# A nanobody against prefoldin subunit alpha, mutation by mutation

The target was prefoldin subunit alpha: MENESRVNVTEELNYLRSLIESIDGQVNTLIRGLEELRKAHLALTDTNLAVSKETRVAIGAGIFMEATLKLDGKLLVPIGSDIFIHEDPAAARTRLEENMKEVETSISGLNSQRDEISRRYDTILAAAQSQSGENRDVRRNQK

The starting binder was a 113-residue nanobody: DVQLQASGGGSVQAGGSLRLSCVASQNVADLLMIGWYRQVPGSQRERVALIAGILIEYAGSVEGRFTISRDNAKNSIYLQMNNLKPEDSAVYYCRALYNGFYWGQGTQVTVSS

Modelled complex:
């Protein structure tokens, strides 16, 4: 009975730790997704990109064509299901800003949940330690 | 490119239930954010539900009535809509973040009083 309670506390602490690690991985993955959105946003707002118009388009067999970017023209934006629409650069930039904010808000939400789980972990650990200062059960040496 | 195919809309009486489905071309476990949005003509799309990792959020107007879920085995994202109200009538869209944001085609939900 009491050994089951101590094992249950240990299992809960291990579970909470694994949740924290999972959230950290999810946040890191979202940060990488946010970086991709930031690259697109920078390309649409950076006047040096318009001046630095050197880009290469692969046409096969290791051959490239040089191309010039015109950021004052319409963009081709995927909307899913292999459907694209034409969009003004200003409208695309605004949409990217909204998308970036949405990702940032979700990262913040995940970090808030991480903090809540971490506080729950600390509370459970503190309660277990204050019970005896010994987190040792007399473990059975039975085989 | 991610392709999302939403379905399951229809007409129901107030208090009824519907389940929307969204099948993804990518493994749904690889999608970073998955959401359901709705739009009434003349209004902007509003987010009604989100999954981002373990984070699950709902719009206040649907909390307690709608449930978003993911089924990796069926490569699908669901929105279970219970206790539907006439105010829930809209075109519903699924949306996902992968290497960018992608939308599904809309599915109409009509709730009559």
């Amino acid at each position: 009975m009491e050994n089951e309670s101590r094992v249950n506390v240990t299992e809960e602490l291990n579970y909470l730790r694994s949740l924290i690690e999972s959230i950290d991985g999810q946040v890191n993955t979202l940060i990488r997704g946010l970086e991709e959105l930031r690259k697109a946003h920078l390309a649409l707002t950076d006047t040096n990109l318009a001046v630095s118009k050197e880009t290469r388009v692969a046409i096969g067999a290791g051959i490239f064509m040089e191309a010039t970017l015109k950021l004052d023209g319409k963009l081709l934006v995927p909307i899913g299901s292999d459907i694209f629409i034409h969009e003004d650069p200003a409208a695309a930039r605004t949409r990217l800003e909204e998308n970036m904010k949405e990702v940032e808000t979700s990262i913040s939400g995940l970090n808030s949940q991480r903090d809540e789980i971490s506080r729950r972990y600390d509370t459970i650990l503190a309660a277990a330690q204050s019970q005896s200062g010994e987190n040792r059960d007399v473990r059975r040496n039975q085989k | 490119d991610v392709q999302l195919q939403a379905s399951g809309g229809g007409s129901v009486q107030a208090g009824g239930s519907l389940r929307l489905s969204c099948v993804a071309s990518q493994n749904v476990a690889d999608l970073l954010m998955i959401g359901w949005y709705r739009q009434v003509p003349g209004s902007q799309r509003e987010r009604v539900a989100l999954i981002a990792g373990i984070l699950i959020e709902y719009a206040g107007s649907v909390e307690g009535r709608f449930t978003i879920s993911r089924d990796n085995a069926k490569n699908s994202i669901y929105l279970q809509m219970n206790n539907l109200k006439p105010e829930d009538s809209a075109v519903y869209y699924c949306r996902a973040l992968y290497n960018g944001f992608y939308w599904g085609q809309g599915t109409q939900v009509t709730v009559s009083s």

The site combined two helical stretches of the target, Leu19 to Leu37 and Asn99 to Gln113, with a strand and loop around Pro78 to Asp82. The nanobody met it with all three binding loops (CDR1, CDR2 and CDR3) and part of its framework. Numbering runs sequentially along each chain, without an antibody scheme.

All structures and binding outcomes here were computed, and none was measured. Each mutant was built from, and compared with, the best design so far, called the parent.

## CDR3 and the helix around target Val103

The first mutation, p.Phe101Val, shrank a CDR3 side chain that rested against target Asn99 and Val103. Predicted affinity fell sharply, and the complex could not be modelled reliably. Valine is hydrophobic too, but probably too short to replace the ring.

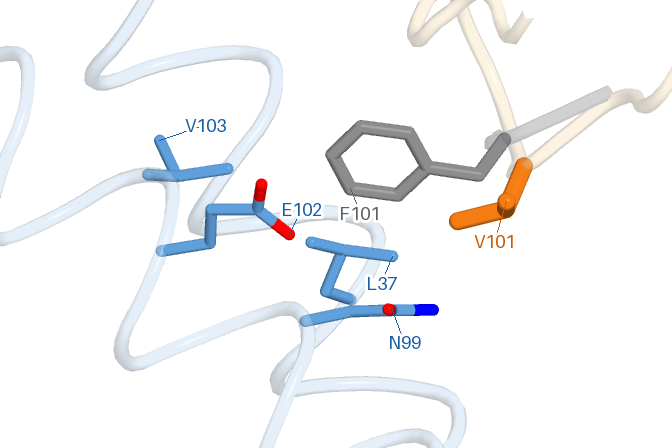
Binder p.Phe101Val on the parent's pose near target Asn99 and Val103, with the old side chain gray, the new one orange and target residues blue. Here and below, any dashes link polar atoms that lie close in one sampled model; the text follows the consensus of the predictions, so the two can differ.

The next mutant combined p.Leu55Gln, p.Arg95Tyr and p.Phe101Leu. Besides the ring, it replaced a leucine touching target Ser106, Gly109 and Leu110, and an arginine that hydrogen-bonded to target Asn99 and formed a salt bridge with Glu102. A large decrease in predicted affinity followed. No dependable structure emerged, and any of the three could have been responsible.

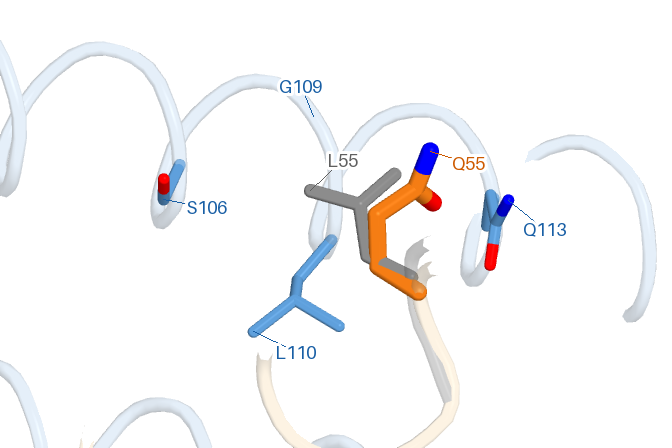
Binder p.Leu55Gln on the parent's pose, near target Ser106, Gly109 and Leu110.

## The loops along the target helices

In CDR2, p.Gly53Ser added a side chain where glycine only grazed target Gln26. Predicted affinity decreased, and the binder's placement became uncertain. Serine may have brought a hydroxyl near hydrophobic residues without being large enough to cover them.

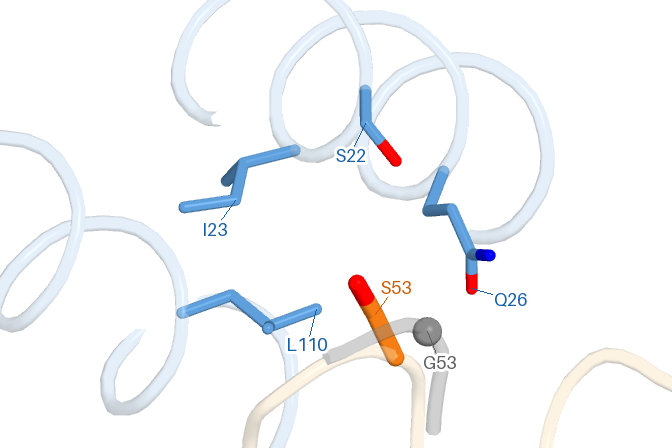
Binder p.Gly53Ser beside target Ile23, Gln26 and Leu110.

With p.Gly53Phe, the same glycine became an aromatic residue. Predicted affinity increased, and this mutant became the parent. The ring lay against target Leu19, Ser22, Ile23, Gln26 and Leu110. Burying this partly hydrophobic patch apparently outweighed the loss of a hydrogen bond from the backbone of binder Ile54 to target Gln26.

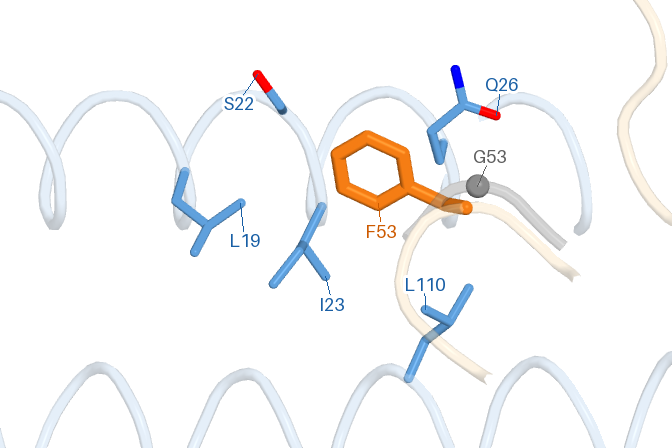
Binder p.Gly53Phe among target Leu19, Ser22, Ile23, Gln26 and Leu110.

All three loops changed with p.Leu32Pro, p.Phe53Ile and p.Leu97Tyr. Alongside the new ring, binder Leu32 had covered target Thr29 and Leu30, while binder Leu97 had brushed target Leu30 and Val103. Computed affinity dropped steeply, leaving no trustworthy model. Proline may have distorted CDR1, but its effect could not be separated from the others.

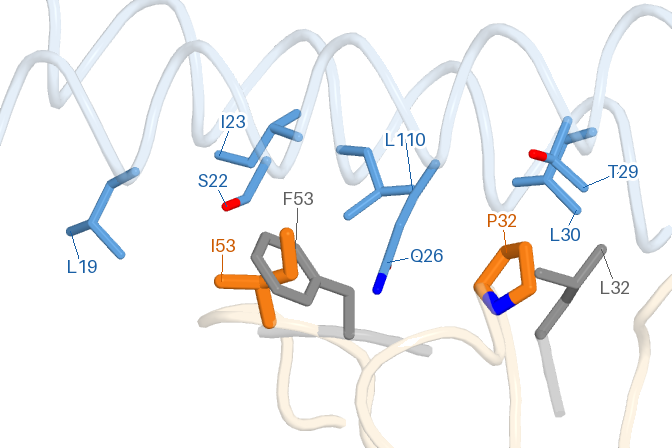
Binder p.Phe53Ile and p.Leu32Pro with target Ile23, Gln26, Thr29 and Leu30.

Back in CDR3, p.Phe101Trp enlarged the ring lying on target Asn99 and Val103. Predicted affinity was much lower, and the binding geometry was unresolved. Since both smaller and larger hydrophobic residues fared badly, this spot probably selects for shape.

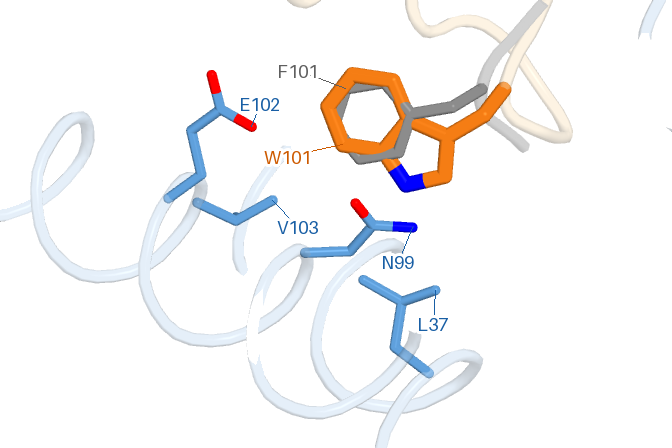
Binder p.Phe101Trp on the parent's pose, near target Leu37, Asn99 and Val103.

The mutation p.Leu55Phe enlarged the CDR2 residue over target Ser106, Gly109 and Leu110. It raised predicted affinity and was carried forward. Phenylalanine kept those contacts and added target Thr105 and Gln113. A glycine leaves a shallow hollow on a helix, so target Gly109 plausibly offered room for the ring.

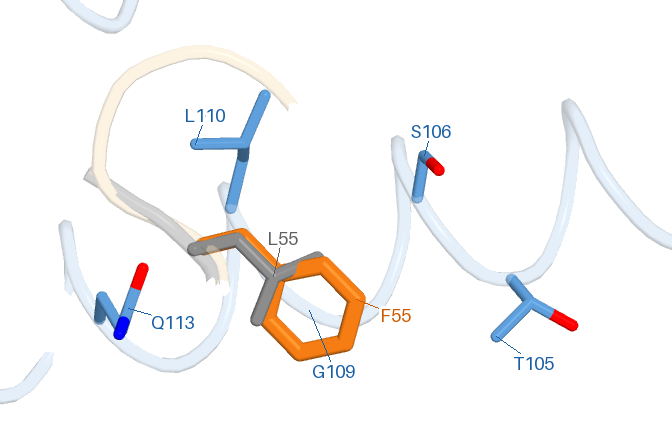
Binder p.Leu55Phe with target Thr105, Ser106, Gly109, Leu110 and Gln113.

## CDR1 and CDR2 around target Gln26

Next came p.Met33Phe, p.Ile54His and p.Phe55Leu. The methionine had touched target Leu30, Glu102, Val103 and Ser106, and the isoleucine target Leu19, Ile23 and Gln113; the third mutation removed the ring over Gly109. Predicted affinity decreased greatly. Without a credible model the cause stayed open, though a rigid ring might fit poorly where flexible methionine had lain.

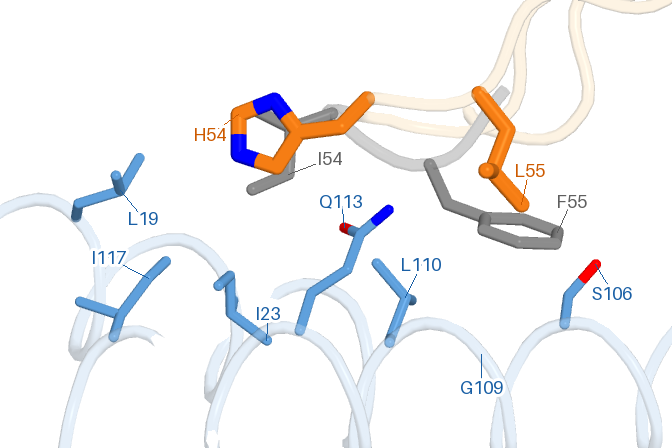
Binder p.Phe55Leu and p.Ile54His near target Leu19, Ile23, Leu110 and Gln113.

A related mutant joined p.Met33Phe and p.Ile54His with p.Leu32Ile, altering the leucine on target Thr29 and Leu30. Again the predicted loss of affinity was large, and the binder found no clear position. Keeping binder Phe55 was evidently not enough.

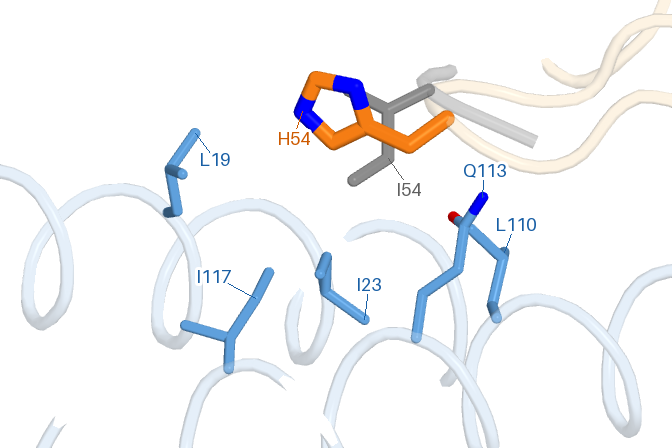
Binder p.Ile54His near target Leu19, Ile23 and Gln113.

The combination p.Leu32Ile, p.Ile54His and p.Phe55Leu changed contacts with both helices while sparing binder Met33. Expected affinity plunged here too, with no reliable complex to inspect. Histidine at position 54 was the one mutation these three mutants shared.

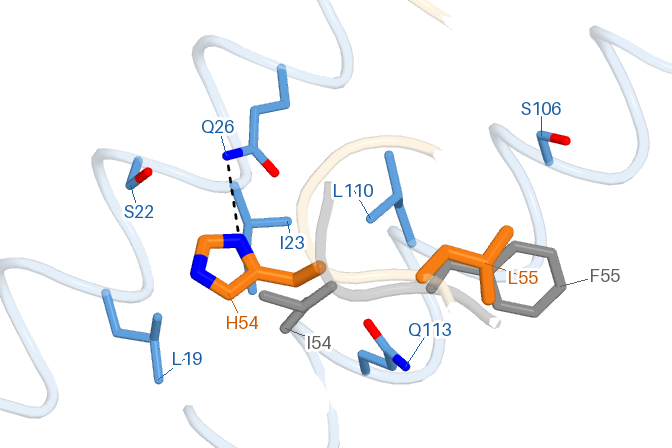
Binder p.Phe55Leu and p.Ile54His with target Ile23, Gln26, Ser106 and Leu110.

Then p.Ile54His was made alone, replacing the isoleucine against target Leu19, Ile23 and Gln113. It was sufficient for a large decrease in predicted affinity. Histidine touched target Leu19 and hydrogen-bonded to Gln26 and, through its backbone, Gln113. Despite gains elsewhere, binder Phe53 lost target Leu19 and Ser22, and binder Met33 lost target Leu30. The adjacent rings at 53 and 54 may have competed for one patch.

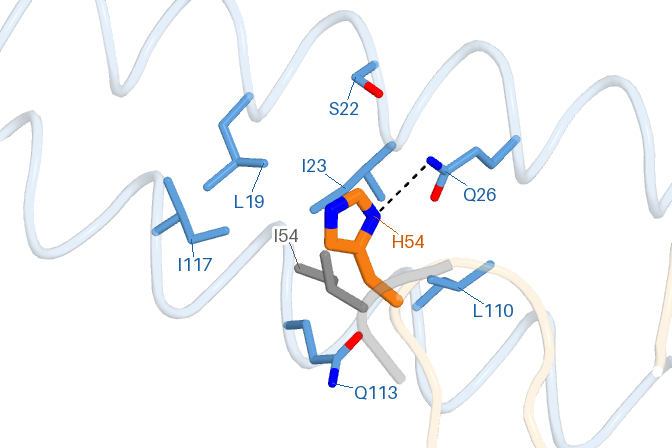
Binder p.Ile54His among target Leu19, Ser22, Gln26 and Gln113.

Another mutant carried p.Leu32Ile, p.Phe53Gly and p.Ile54His, changing three residues that together lined the target helix from Leu19 to Leu30. Predicted affinity increased, and all three mutations entered the parent.

Binder His54 now nestled against target Leu19, Ile23 and Gln26, with a side-chain hydrogen bond to Gln26 and backbone bonds to Gln26 and Gln113. Binder Ile32 also reached target Gln26, and the binder's N-terminus gained hydrogen bonds to target Ser81, although binder Met33 and Phe55 each gave up a contact. Glycine probably made room for histidine, which had fared badly whenever Phe53 was beside it, but that mutation was not isolated.

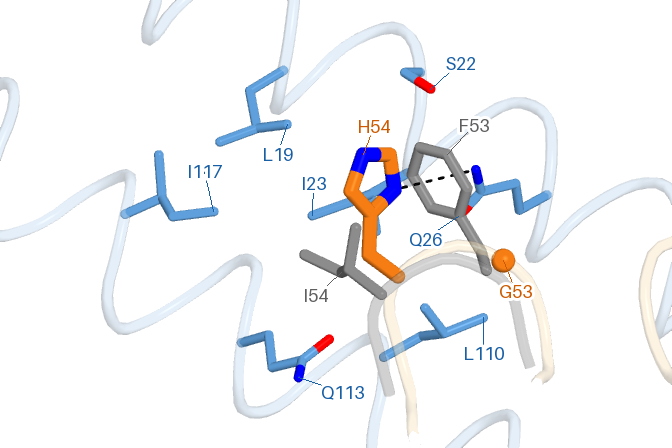
Binder p.Ile54His and p.Phe53Gly with target Leu19, Ile23, Gln26 and Gln113.

In CDR1, p.Ile34Met replaced a residue with no consistent target contact. Predicted affinity was essentially unchanged, so the parent stayed. Methionine made no lasting contact either, which likely explains the indifference, although binder Met33 slipped off target Leu30.

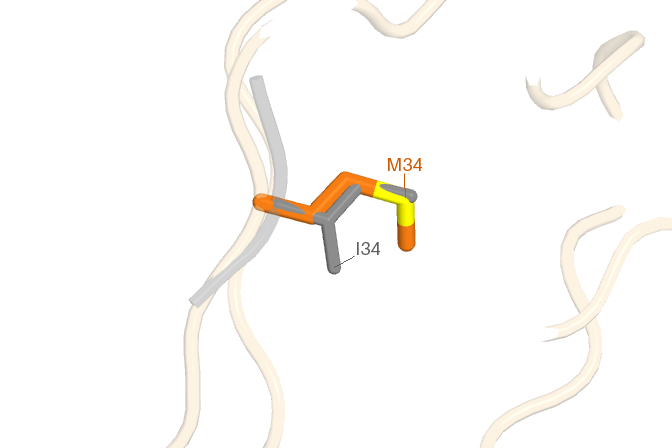
Binder p.Ile34Met, with no target residue close enough to draw.

Nearby, p.Ile32Tyr put a phenol ring where isoleucine met target Gln26, Thr29 and Leu30. The result was far lower predicted affinity. Tyrosine retained only Thr29, while binder Leu97 lost target Val103 and binder Tyr102 lost target Pro78. Those losses in another loop suggest that the extra bulk shifted the nanobody.

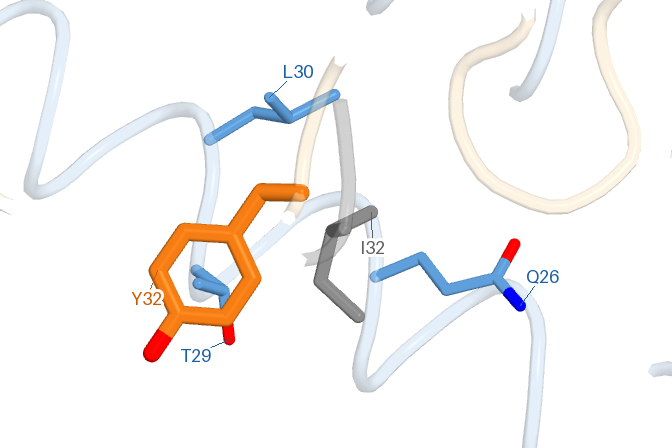
Binder p.Ile32Tyr beside target Gln26, Thr29 and Leu30.

## CDR2 and CDR3, from target Leu110 to Leu37

The mutations p.Ile34Met, p.Phe55Leu and p.Gly100Asn arrived together. The isoleucine had no regular partner, the phenylalanine covered target Ser106, Gly109 and Leu110, and the glycine skimmed target Leu37. Predicted affinity rose, making this the parent.

Leucine kept the ring's contacts, and binder Asn100 lightly touched target Leu37 and Pro78. Binder Asn99 gained target Glu36, and binder Met33 exchanged target Leu30 for Ser106. A small adjustment of CDR3 may have helped, but no single mutation could be credited.

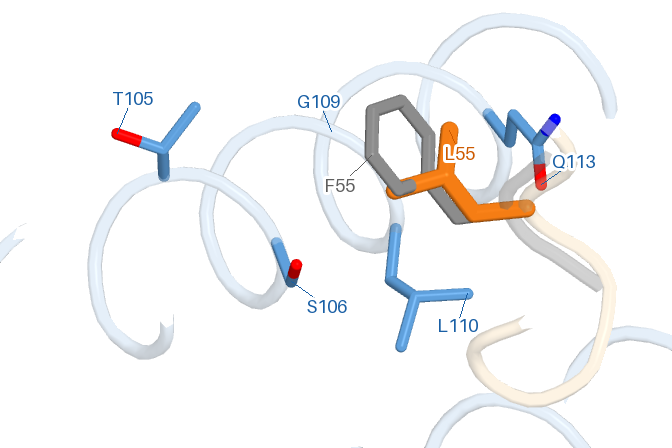
Binder p.Phe55Leu over target Ser106, Gly109 and Leu110.

With p.Leu55Gly, the side chain on target Ser106, Gly109 and Leu110 was removed altogether. Modelled affinity decreased. Glycine made only glancing contact with target Leu110 and Gln113, presumably leaving bare a surface that leucine or phenylalanine could bury.

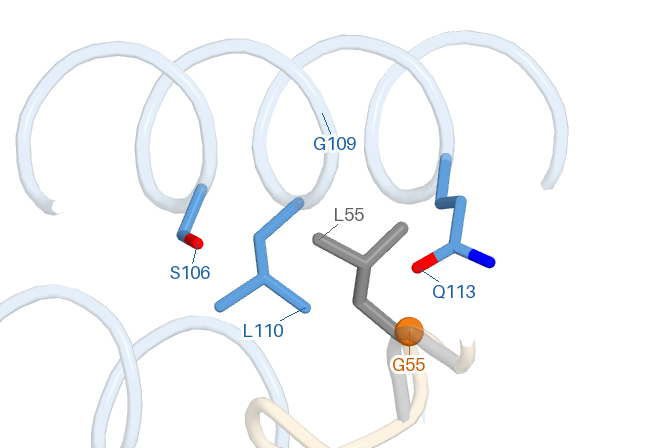
Binder p.Leu55Gly near target Ser106, Gly109, Leu110 and Gln113.

In CDR3, p.Leu97Asp introduced a charge where leucine leaned on target Val103. Predicted affinity fell heavily, and no convincing arrangement was found. A carboxylate is costly to strip of water, and these hydrophobic surroundings probably offered little in return.

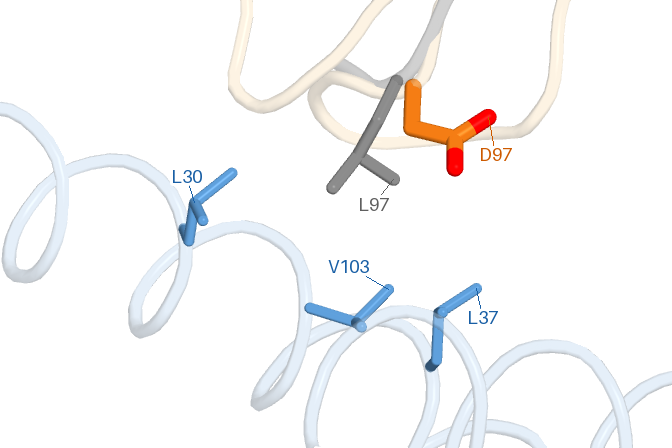
Binder p.Leu97Asp on the parent's pose, near target Leu30, Leu37 and Val103.

The mutant with p.Arg95Tyr, p.Asn100Gln and p.Phe101Ser replaced the arginine bonded to target Asn99 and Glu102, the asparagine near target Leu37, and the ring on target Val103. It showed a large decrease in predicted affinity and gave no interpretable complex. Losing both a salt bridge and aromatic packing is a plausible cause, though their shares are unknown.

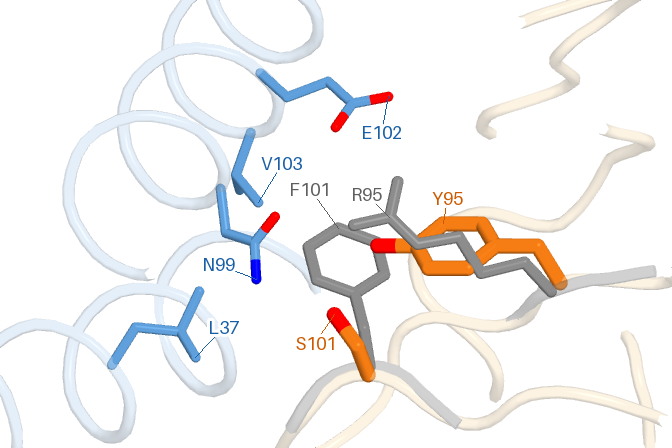
Binder p.Phe101Ser and p.Arg95Tyr on the parent's pose, near target Asn99, Glu102 and Val103.

## The whole interface

The best design was the parent produced by p.Ile34Met, p.Phe55Leu and p.Gly100Asn: DVQLQASGGGSVQAGGSLRLSCVASQNVADLIMMGWYRQVPGSQRERVALIAGHLIEYAGSVEGRFTISRDNAKNSIYLQMNNLKPEDSAVYYCRALYNNFYWGQGTQVTVSS

Its predicted affinity was far above that of the start, and its interface was modelled with confidence. The net mutations were p.Leu32Ile, p.Ile34Met, p.Ile54His and p.Gly100Asn, since positions 53 and 55 had returned to their original residues.

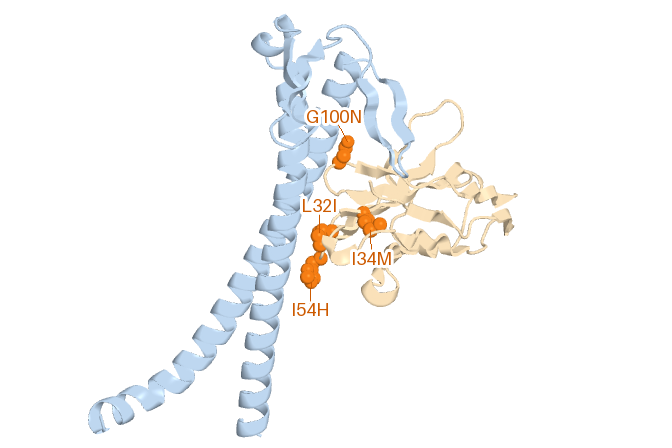
The final complex, with the target pale blue, the binder pale orange and side chains that differ from the start as orange spheres.

The predictions favor well-fitted hydrophobic side chains along the target helices. On the binder, that means isoleucine or leucine at 32, leucine or phenylalanine at 55, leucine at 97 and phenylalanine at 101. The patch around target Leu19, Ile23 and Gln26 appears to suit one ring from CDR2: either Phe53 beside Ile54 or, as in the best design, a hydrogen-bonding His54 beside Gly53.

The favored models also surround target Glu102 with binder Tyr37, Arg47 and Arg95, lay binder Met33 across that helix, and bond the backbones of binder Val2 and Trp103 to target Ser81 and Ile79. These look worth preserving, although none was mutated alone.

The predictions argue against pairing binder Phe53 with His54, and against tyrosine at 32, serine at 53, glycine at 55, a negative charge at 97, or a smaller or larger substitute for Phe101.